The target is a heme oxygenase from Bacillales, possibly a single domain of it; enzymes of this class open the heme ring to release iron. The site combines helices, β-strands and a long loop, and offers both hydrophobic and basic side chains to the binder, an antibody Fv.

The target sequence is MIVITNTIRVKKGAGESLAERFNRPGEVEKSQGFLALNLLQTRDTEEYDEFVVWTMWTSKEAHDEWTRGETFRKSHSGPRPDFILSSKITYYDVVGQRNPVSSPLEVN

The starting Fv is VH: EVQLVESGGGLVQPGGSLRLSCAASGFYSNFHEDHWVRQAPGKGLEWVAYISSINGGTSYADSVKGRFTISADTSKNTAYLQMNSLRAEDTAVYYCARVELNFGLPTDEGGGIFFDYWGQGTLVTVSS VL: DIQMTQSPSSLSASVGDRVTITCRASQSIGNYLAWYQQKPGKAPKLLIYSASKLYSGVPSRFSGSRSGTDFTLTISSLQPEDFATYYCQQNDDLPYTFGQGTKVEIK

Here is the predicted structure of the unmutated complex.
């Protein structure tokens, strides 16, 4: 299981447009091995807005297969947006995971 | 400032080899593809190959498969085209082009793979 | 491979003329077509992407349109800096292919 993030820095005040565009339904949810996607905004940034597109996949191969397809490449190409300052992809292996504890059992 | 600078062209005999380099600077993203497009003297444009920074995936035009290998060194932000078994018909100006992918805009309908950033080209002449 | 048939191969025009260049794809490619301008000794320069969208910084006298598999680049009023060779490129499917070019010359 792997987490892949894209950390995107944008001009201060431009982040609202990014969040709106990102929350529209996409095609990634249909991909084999896709588990979850969260759009995160980094708190307390002063000189820029920063967002992290956080995704979880069953394997790196599943993610790579999605990015290799012509559908992905066609839908993710476009002119360089003036408001984007940087974008950095980072790969993480999930080496541990914990979940909340459920309600206690009731007896009788 | 965004720049792509090709180097490594020159005169080579048929059957010889050359390695082209494309050094990139000023791009905002490590999420991109590097392409080579060539133009024979007095002729049109021909797509040659690409490599993806995302997954290392490559593709080649049939005219160069088995003879050319595209690679990249991400630490130097540079793509390479290794050209072996060169033929007279490989004579061309070789351009590199970089396509940045808008990963933060996954719901946008893109326009396909089009080349908004080009280097100035490097000439390869294959002649006896 | 998708074949791009571009016409005419050359044309002569005067400053101020309306110029029309066409490309036909050998199969459906949707809107996955770009237009480029190339001057001698220079790399191509993107004008139009997605068949009809004007790239940033390109003058508004350039426009693109699509009818089925037929694509048109129009220069509404030709300027001295527009004398160049123009190429279409399909980017629907690998290998990406270009038209053979249209040279626009001074009359």
């Amino acid at each position: 299981m792997i987490v892949i993030t894209n950390t995107i820095r944008v001009k201060k005040g431009a982040g609202e447009s990014l969040a709106e565009r990102f929350n529209r339904p996409g095609e990634v949810e249909k991909s084999q091995g896709f588990l979850a996607l969260n759009l995160l905004q980094t708190r307390d940034t002063e000189e820029y807005d920063e967002f992290v597109v956080w995704t979880m996949w069953t394997s790196k191969e599943a993610h790579d297969e999605w990015t290799r397809g012509e559908t992905f490449r066609k839908s993710h190409s476009g002119p360089r947006p003036d408001f984007i300052l940087s974008s950095k992809i980072t790969y993480y292996d999930v080496v541990g995971q914990r979940n909340p504890v459920s309600s206690p059992l009731e007896v009788n | 400032e965004v720049q792509l600078v090709e180097s490594g062209g020159g005169l080579v005999q048929p059957g010889g080899s050359l390695r082209l380099s494309c050094a990139a600077s000023g791009f905002y993203s490590n999420f991109h593809e590097d392409h080579w497009v060539r133009q024979a003297p007095g002729k049109g444009l021909e797509w040659v190959a690409y490599i993806s920074s995302i997954n290392g995936g490559t593709s080649y035009a049939d005219s160069v498969k088995g003879r050319f290998t595209i690679s990249a060194d991400t630490s130097k932000n540079t793509a390479y085209l290794q050209m072996n078994s060169l033929r007279a018909e490989d004579t061309a100006v070789y351009y590199c082009a970089r396509v940045e992918l808008n990963f933060g805009l996954p719901t946008d309908e893109g326009g396909g793979i089009f080349f908004d950033y080009w280097g100035q080209g490097t000439l390869v002449t294959v002649s006896s | 491979d998708i074949q791009m048939t571009q016409s005419p191969s050359s044309l002569s025009a005067s400053v101020g003329d309306r110029v029309t260049i066409t490309c036909r794809a050998s199969q459906s490619i949707g809107n996955y077509l770009a237009w480029y301008q190339q001057k001698p000794g220079k790399a191509p320069k993107l004008l139009i992407y997605s068949a009809s969208k004007l790239y940033s910084g390109v003058p508004s006298r350039f426009s693109g349109s699509r009818s089925g598999t037929d694509f048109t680049l129009t220069i509404s009023s030709l300027q001295p800096e527009d004398f160049a060779t123009y190429y279409c490129q399909q980017n629907d499917d690998l290998p990406y292919t270009f038209g053979q070019g249209t040279k626009v010359e001074i009359k």

Residues are numbered sequentially along each chain, not by an antibody scheme. H: and L: mark the binder's heavy and light chains, and unprefixed residues belong to the target. All structures and binding outcomes are computed predictions rather than measurements. Each trial modifies the template, the best design up to that point.

At the outset, CDR-H1 runs along the strand from Ser86 to Ile89, CDR-H2 meets the helical stretch from Asp64 to Arg73, and CDR-H3 reaches Leu18, Trp66 and the loop beginning at His76. The light chain contacts Glu70, Arg73, Lys74 and Pro79.

When H:p.Ser52Gln + H:p.Asn102Phe is introduced, predicted binding improves, and the variant becomes the template. In CDR-H2, serine makes no stable contact, whereas the longer glutamine hydrogen-bonds to the Thr67 backbone. In CDR-H3, H:Phe102 keeps the main-chain hydrogen bond with His76 and lays its ring along Gly78, Pro79, Arg80 and Pro81, a proline-rich surface suited to an aromatic group. H:Ile54 meanwhile exchanges Thr67 and Phe72 for Tyr91. Either change could account for the gain.

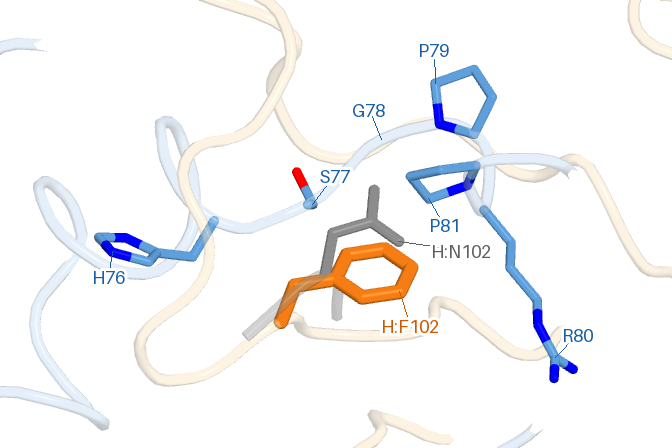
H:p.Asn102Phe beside target residues His76 to Pro81, with the old side chain gray, the new one orange and the target blue. Only one of the repeated predictions is pictured each time, with dashes for its possible hydrogen bonds; only those that persist from model to model count as bonds in the text.

Per the model, H:p.Asp116Leu probably does not alter affinity, and the template stands. This CDR-H3 aspartate only grazes Pro79, and leucine finds no lasting partner. The position appears too peripheral for charge or hydrophobicity to matter.

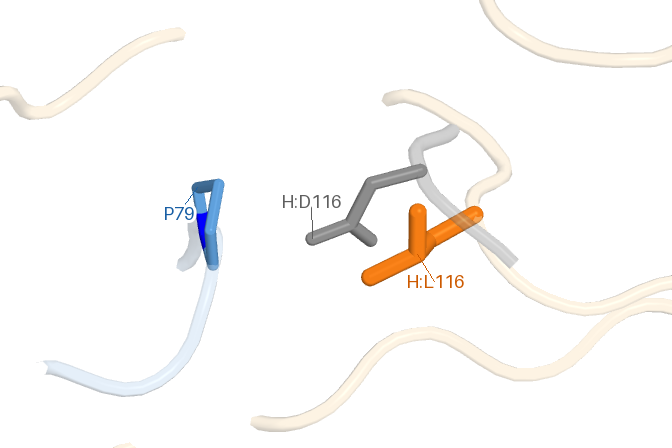
H:p.Asp116Leu near Pro79.

Predicted binding by the L:p.Tyr32Phe variant resembles that of the template, which is retained. Both rings rest against Lys74 from CDR-L1, suggesting that the hydroxyl adds little to this contact.

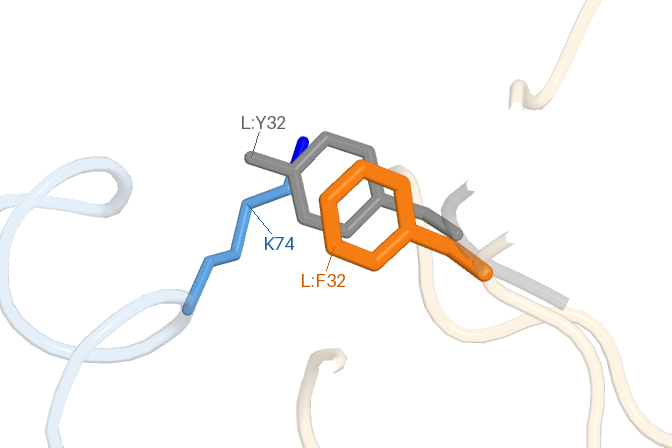
L:p.Tyr32Phe beside Lys74.

In the computed comparison, H:p.Gln52Tyr seems to hurt binding and is set aside. Tyrosine preserves the hydrogen bond to the Thr67 backbone and also leans on that residue, but H:Phe31 loses Thr67 and H:Ile54 loses Tyr91. The rigid ring may displace its neighbours where the flexible glutamine fits among them.

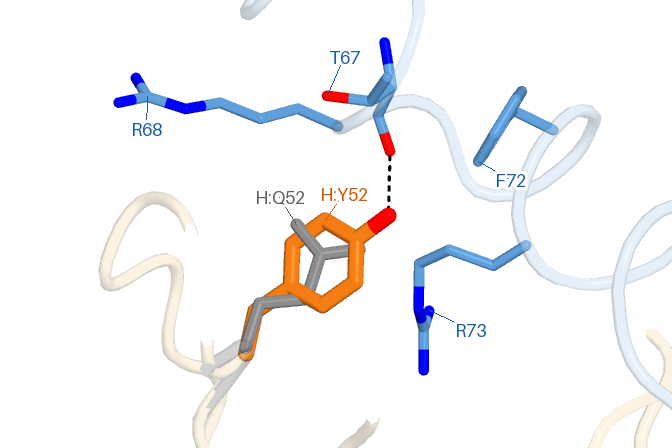
H:p.Gln52Tyr with Thr67, Arg68, Phe72 and Arg73.

H:p.Asn55Trp renders the Fv a far weaker binder in the model and is discarded. In the template, this CDR-H2 asparagine sits against Asp64 and Arg68 and hydrogen-bonds to Thr67 and Arg68. Tryptophan touches the same residues and keeps the bond to Thr67, but those to Arg68 disappear, as does the bond from H:Gln52 to the Thr67 backbone. The indole is probably too bulky for this polar helix face.

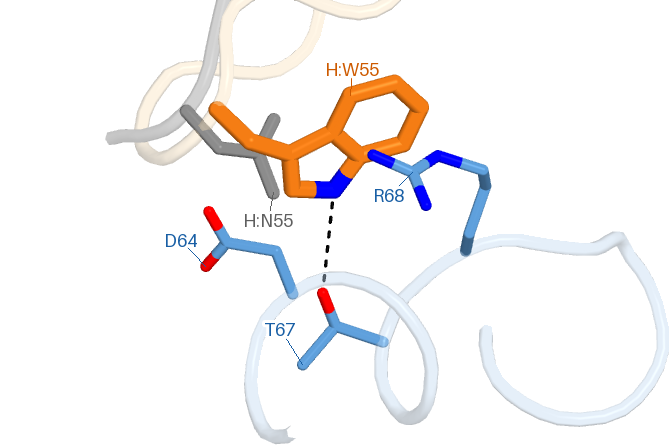
H:p.Asn55Trp with Asp64, Thr67 and Arg68.

Against the template, H:p.Tyr50Trp is predicted to leave binding about the same, so it is not adopted. Either aromatic side chain at this CDR-H2 position lies against Arg73, as flat rings commonly do with arginine. H:Gln52 engages Thr67 further while H:Phe102 loses Pro79, with no evident net benefit.

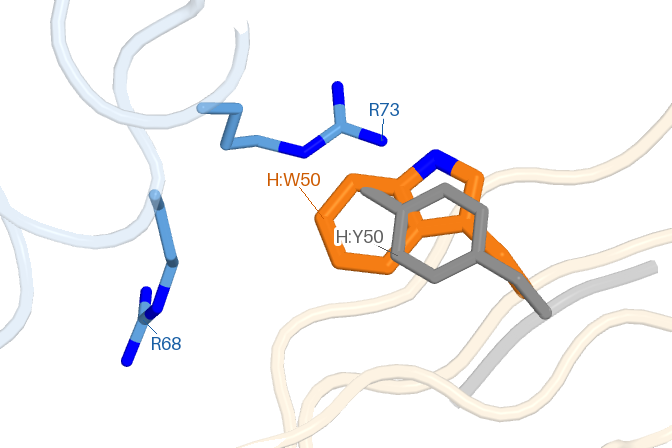
H:p.Tyr50Trp with Arg68 and Arg73.

When H:p.Phe31Leu is introduced, modelled binding is essentially unchanged, and the template is kept. Leucine in CDR-H1 gives up Thr67 but still covers Phe72 and Ile89, so an aliphatic group seems adequate for this hydrophobic patch. The accompanying loss of the main-chain bond between H:Tyr28 and Ser87 carries no apparent penalty.

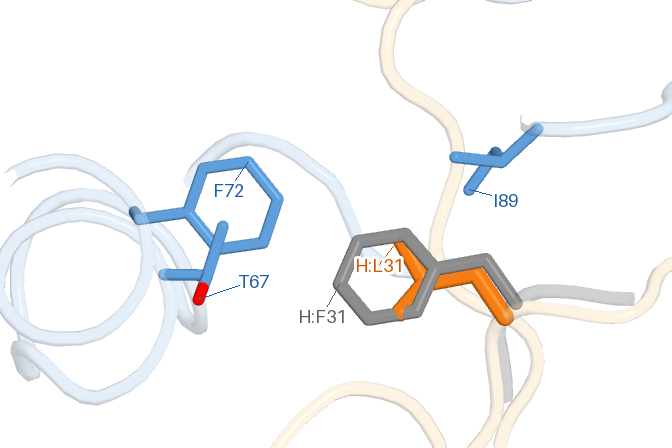
H:p.Phe31Leu with Thr67, Phe72 and Ile89.

Per the model, H:p.Phe103Tyr probably boosts affinity, and it is carried forward. The CDR-H3 phenylalanine already occupies a pocket formed by Ile4, Asn6, His63, Trp66, Phe72 and Ile89, with its backbone hydrogen-bonded to Asn6. Tyrosine retains all this, also touches Val53, Thr55 and Thr67, and forms hydrogen bonds to Thr55 and His63. The hydroxyl plausibly satisfies polar groups within an otherwise largely hydrophobic cavity. Elsewhere, H:Tyr50 gains a hydrogen bond to Arg73.

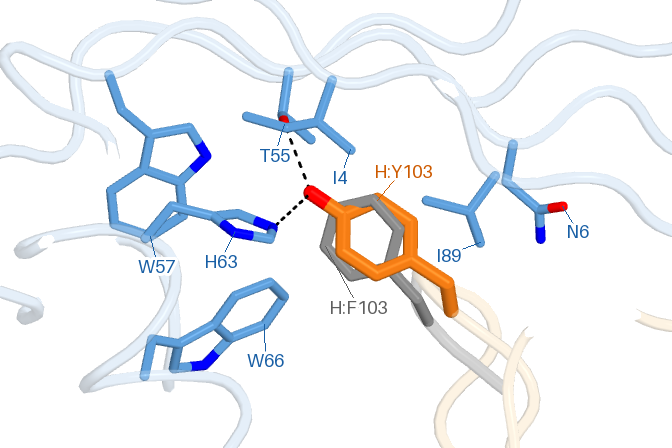
H:p.Phe103Tyr among Ile4, Asn6, Thr55, Trp57, His63, Trp66 and Ile89.

Predicted binding by the H:p.Phe31Tyr + L:p.Tyr96Phe variant trails that of the template, and neither change is kept. H:Tyr31 touches Thr67, Phe72 and Ile89 as before, without finding a target partner for its hydroxyl. In CDR-L3, phenylalanine cannot make the tyrosine's hydrogen bond to Arg73, and H:Tyr50 loses its own bond to that arginine. L:Asp93 also approaches the like-charged Glu70. Poorer engagement of Arg73 is a reasonable explanation, although the trial does not separate the two changes.

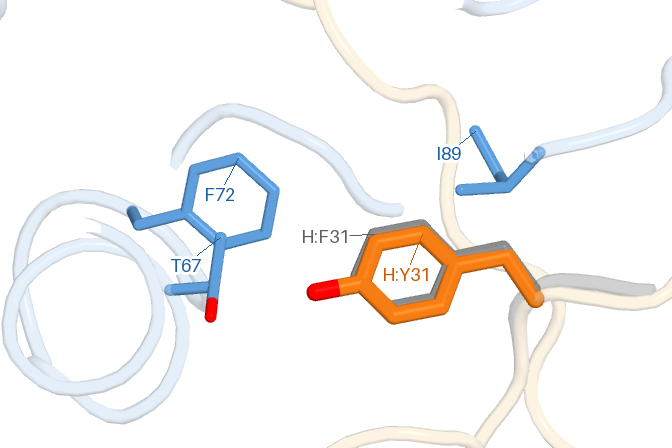
H:p.Phe31Tyr with Thr67, Phe72 and Ile89.

In the computed comparison, H:p.Asn55Ser seems not to matter for binding, so asparagine stays. Serine remains against Asp64 and Arg68 and keeps the main-chain bond to Arg68, but forfeits the hydrogen bond to Thr67. That bond thus appears dispensable, and the contrast with tryptophan points to size as the constraint.

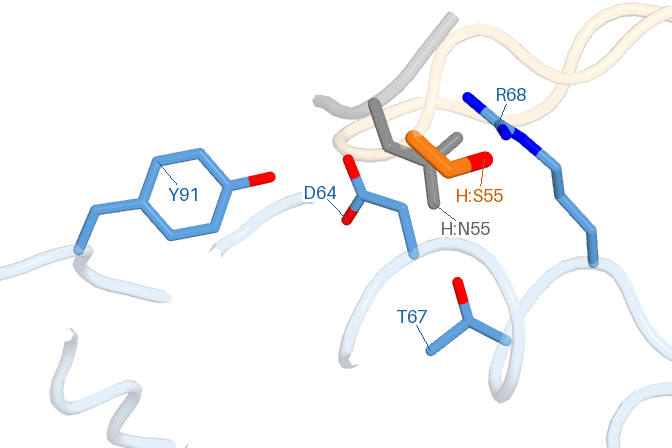
H:p.Asn55Ser with Asp64, Thr67, Arg68 and Tyr91.

H:p.Tyr28Val renders the Fv a stronger binder in the model and enters the template. Valine in CDR-H1 keeps the contacts with Arg80 and Ser86 and the main-chain bond with Ser87, and adds Leu85. Farther away, H:Thr107 comes to rest on Arg21. A compact β-branched residue favours an extended backbone and may sit better along the target strand, though the contacts differ too little to establish this.

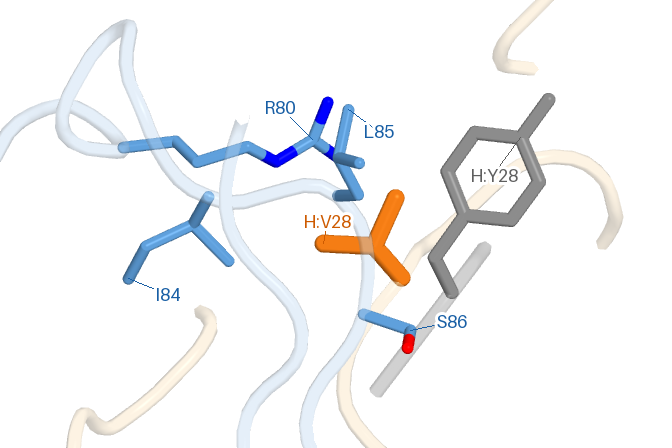
H:p.Tyr28Val with Arg80, Ile84, Leu85 and Ser86.

Against the template, H:p.Tyr50Val + H:p.Phe102Leu is predicted to make a poorer binder, and the pair is dropped. Valine no longer reaches Arg73, which the tyrosine both touches and hydrogen-bonds. Leucine keeps the main-chain bond with His76 but relinquishes Pro79, Arg80, Pro81 and Ile84, suggesting that hydrophobicity alone cannot replace the ring. The cost cannot be apportioned between the two positions.

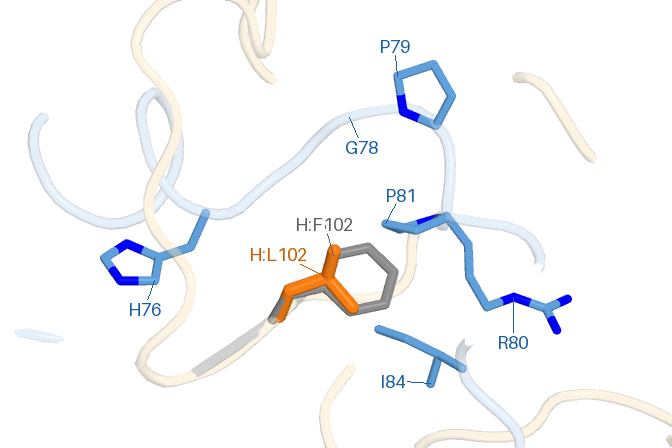
H:p.Phe102Leu with His76, Gly78 to Pro81 and Ile84.

When H:p.Phe102Gln + L:p.Asp92Gln is introduced, predicted binding weakens, and the template is unchanged. Like leucine, H:Gln102 holds His76 through its backbone but abandons the surface covered by phenylalanine. In CDR-L3, the salt bridge to Lys74 becomes a neutral hydrogen bond, while the main-chain bond persists. Both losses may contribute, since neither is tested alone.

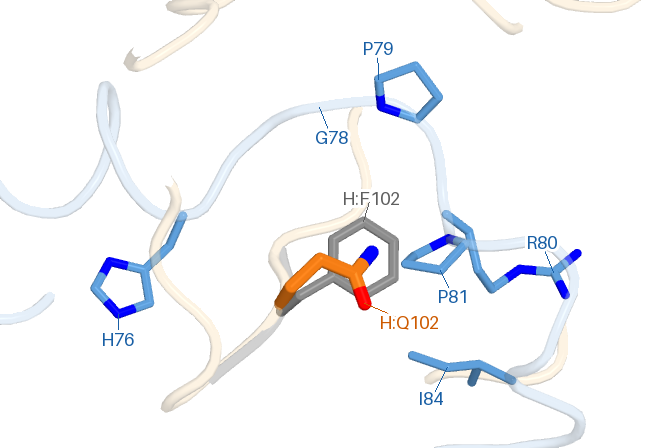
H:p.Phe102Gln with His76, Gly78 to Pro81 and Ile84.

Per the model, H:p.Ile113Asn probably lowers affinity, and it is not retained. The CDR-H3 isoleucine lies against Arg73, whereas asparagine merely brushes Arg73 and Ser77. H:Phe102 also loses Ile84, and H:Thr107 leaves Arg21 for hydrogen bonds with Arg24 and Ser77. Nonpolar support for the long arginine side chain seems more useful here than an amide.

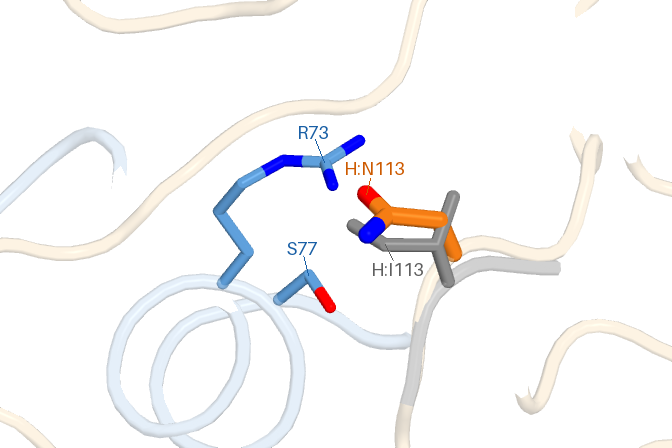
H:p.Ile113Asn with Arg73 and Ser77.

Predicted binding by the H:p.Ser29Leu + H:p.Ile54Leu variant falls below that of the template, so both are set aside. In CDR-H1, serine only skims Ser87, whereas leucine reaches Arg80, Ile84 and Ser86 and bonds to Ser87 through its backbone. H:Leu54 adds Thr67 to the isoleucine's contacts with Ile89 and Tyr91. However, H:Val28 loses Arg80 and Leu85, and H:Thr107 loses Arg21. The new contacts may come at the expense of better ones, but neither change can be singled out.

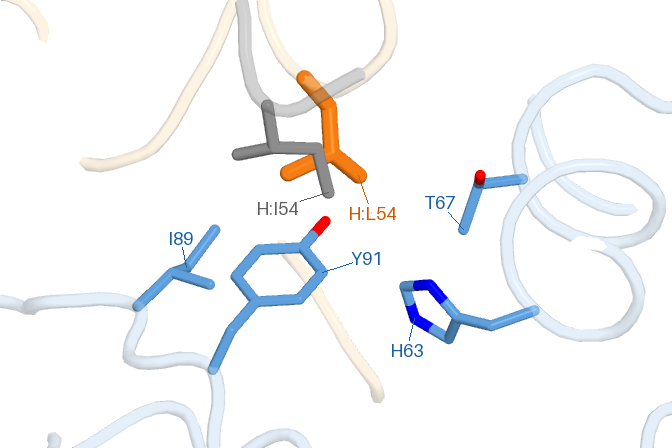
H:p.Ile54Leu with His63, Thr67, Ile89 and Tyr91.

The best design overall carries H:p.Tyr28Val + H:p.Ser52Gln + H:p.Asn102Phe + H:p.Phe103Tyr, with the light chain unaltered. It is predicted to bind far better than the starting Fv, and its interface is modelled with confidence.

Its sequence is VH: EVQLVESGGGLVQPGGSLRLSCAASGFVSNFHEDHWVRQAPGKGLEWVAYIQSINGGTSYADSVKGRFTISADTSKNTAYLQMNSLRAEDTAVYYCARVELFYGLPTDEGGGIFFDYWGQGTLVTVSS VL: DIQMTQSPSSLSASVGDRVTITCRASQSIGNYLAWYQQKPGKAPKLLIYSASKLYSGVPSRFSGSRSGTDFTLTISSLQPEDFATYYCQQNDDLPYTFGQGTKVEIK

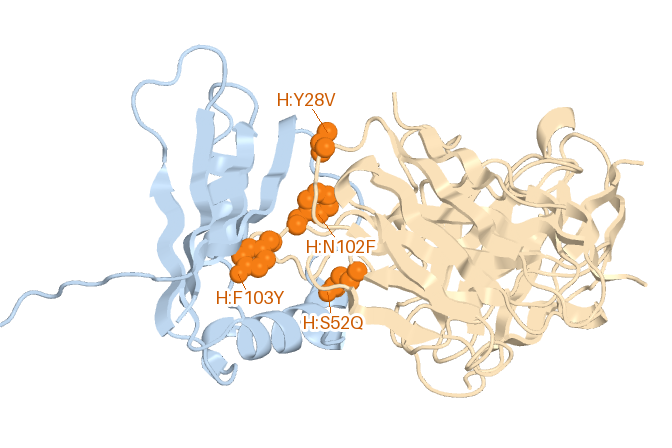
The final complex, with the target pale blue, the binder pale orange and side chains that differ from the start as orange spheres.

For this target, the predictions favour a CDR-H3 that places tyrosine at H:103, filling the pocket and hydrogen-bonding to Thr55 and His63. They also appear to favour an aromatic ring at H:102 over the Pro79 to Pro81 loop, although this is seen only in paired changes. Along the target strand, valine is preferred to tyrosine at H:28, while phenylalanine or leucine serves at H:31. Against the helix, H:52 suits a flexible glutamine and H:55 a small polar residue. Arg73 is best left enclosed by an aromatic H:50, a nonpolar H:113, the hydroxyl of L:Tyr96 and a salt bridge from H:Glu33, with L:Asp92 paired to the adjacent Lys74. The predictions discourage bulky rings at H:52 and H:55, stripping partners from Arg73, and adding contacts that displace those of neighbouring residues.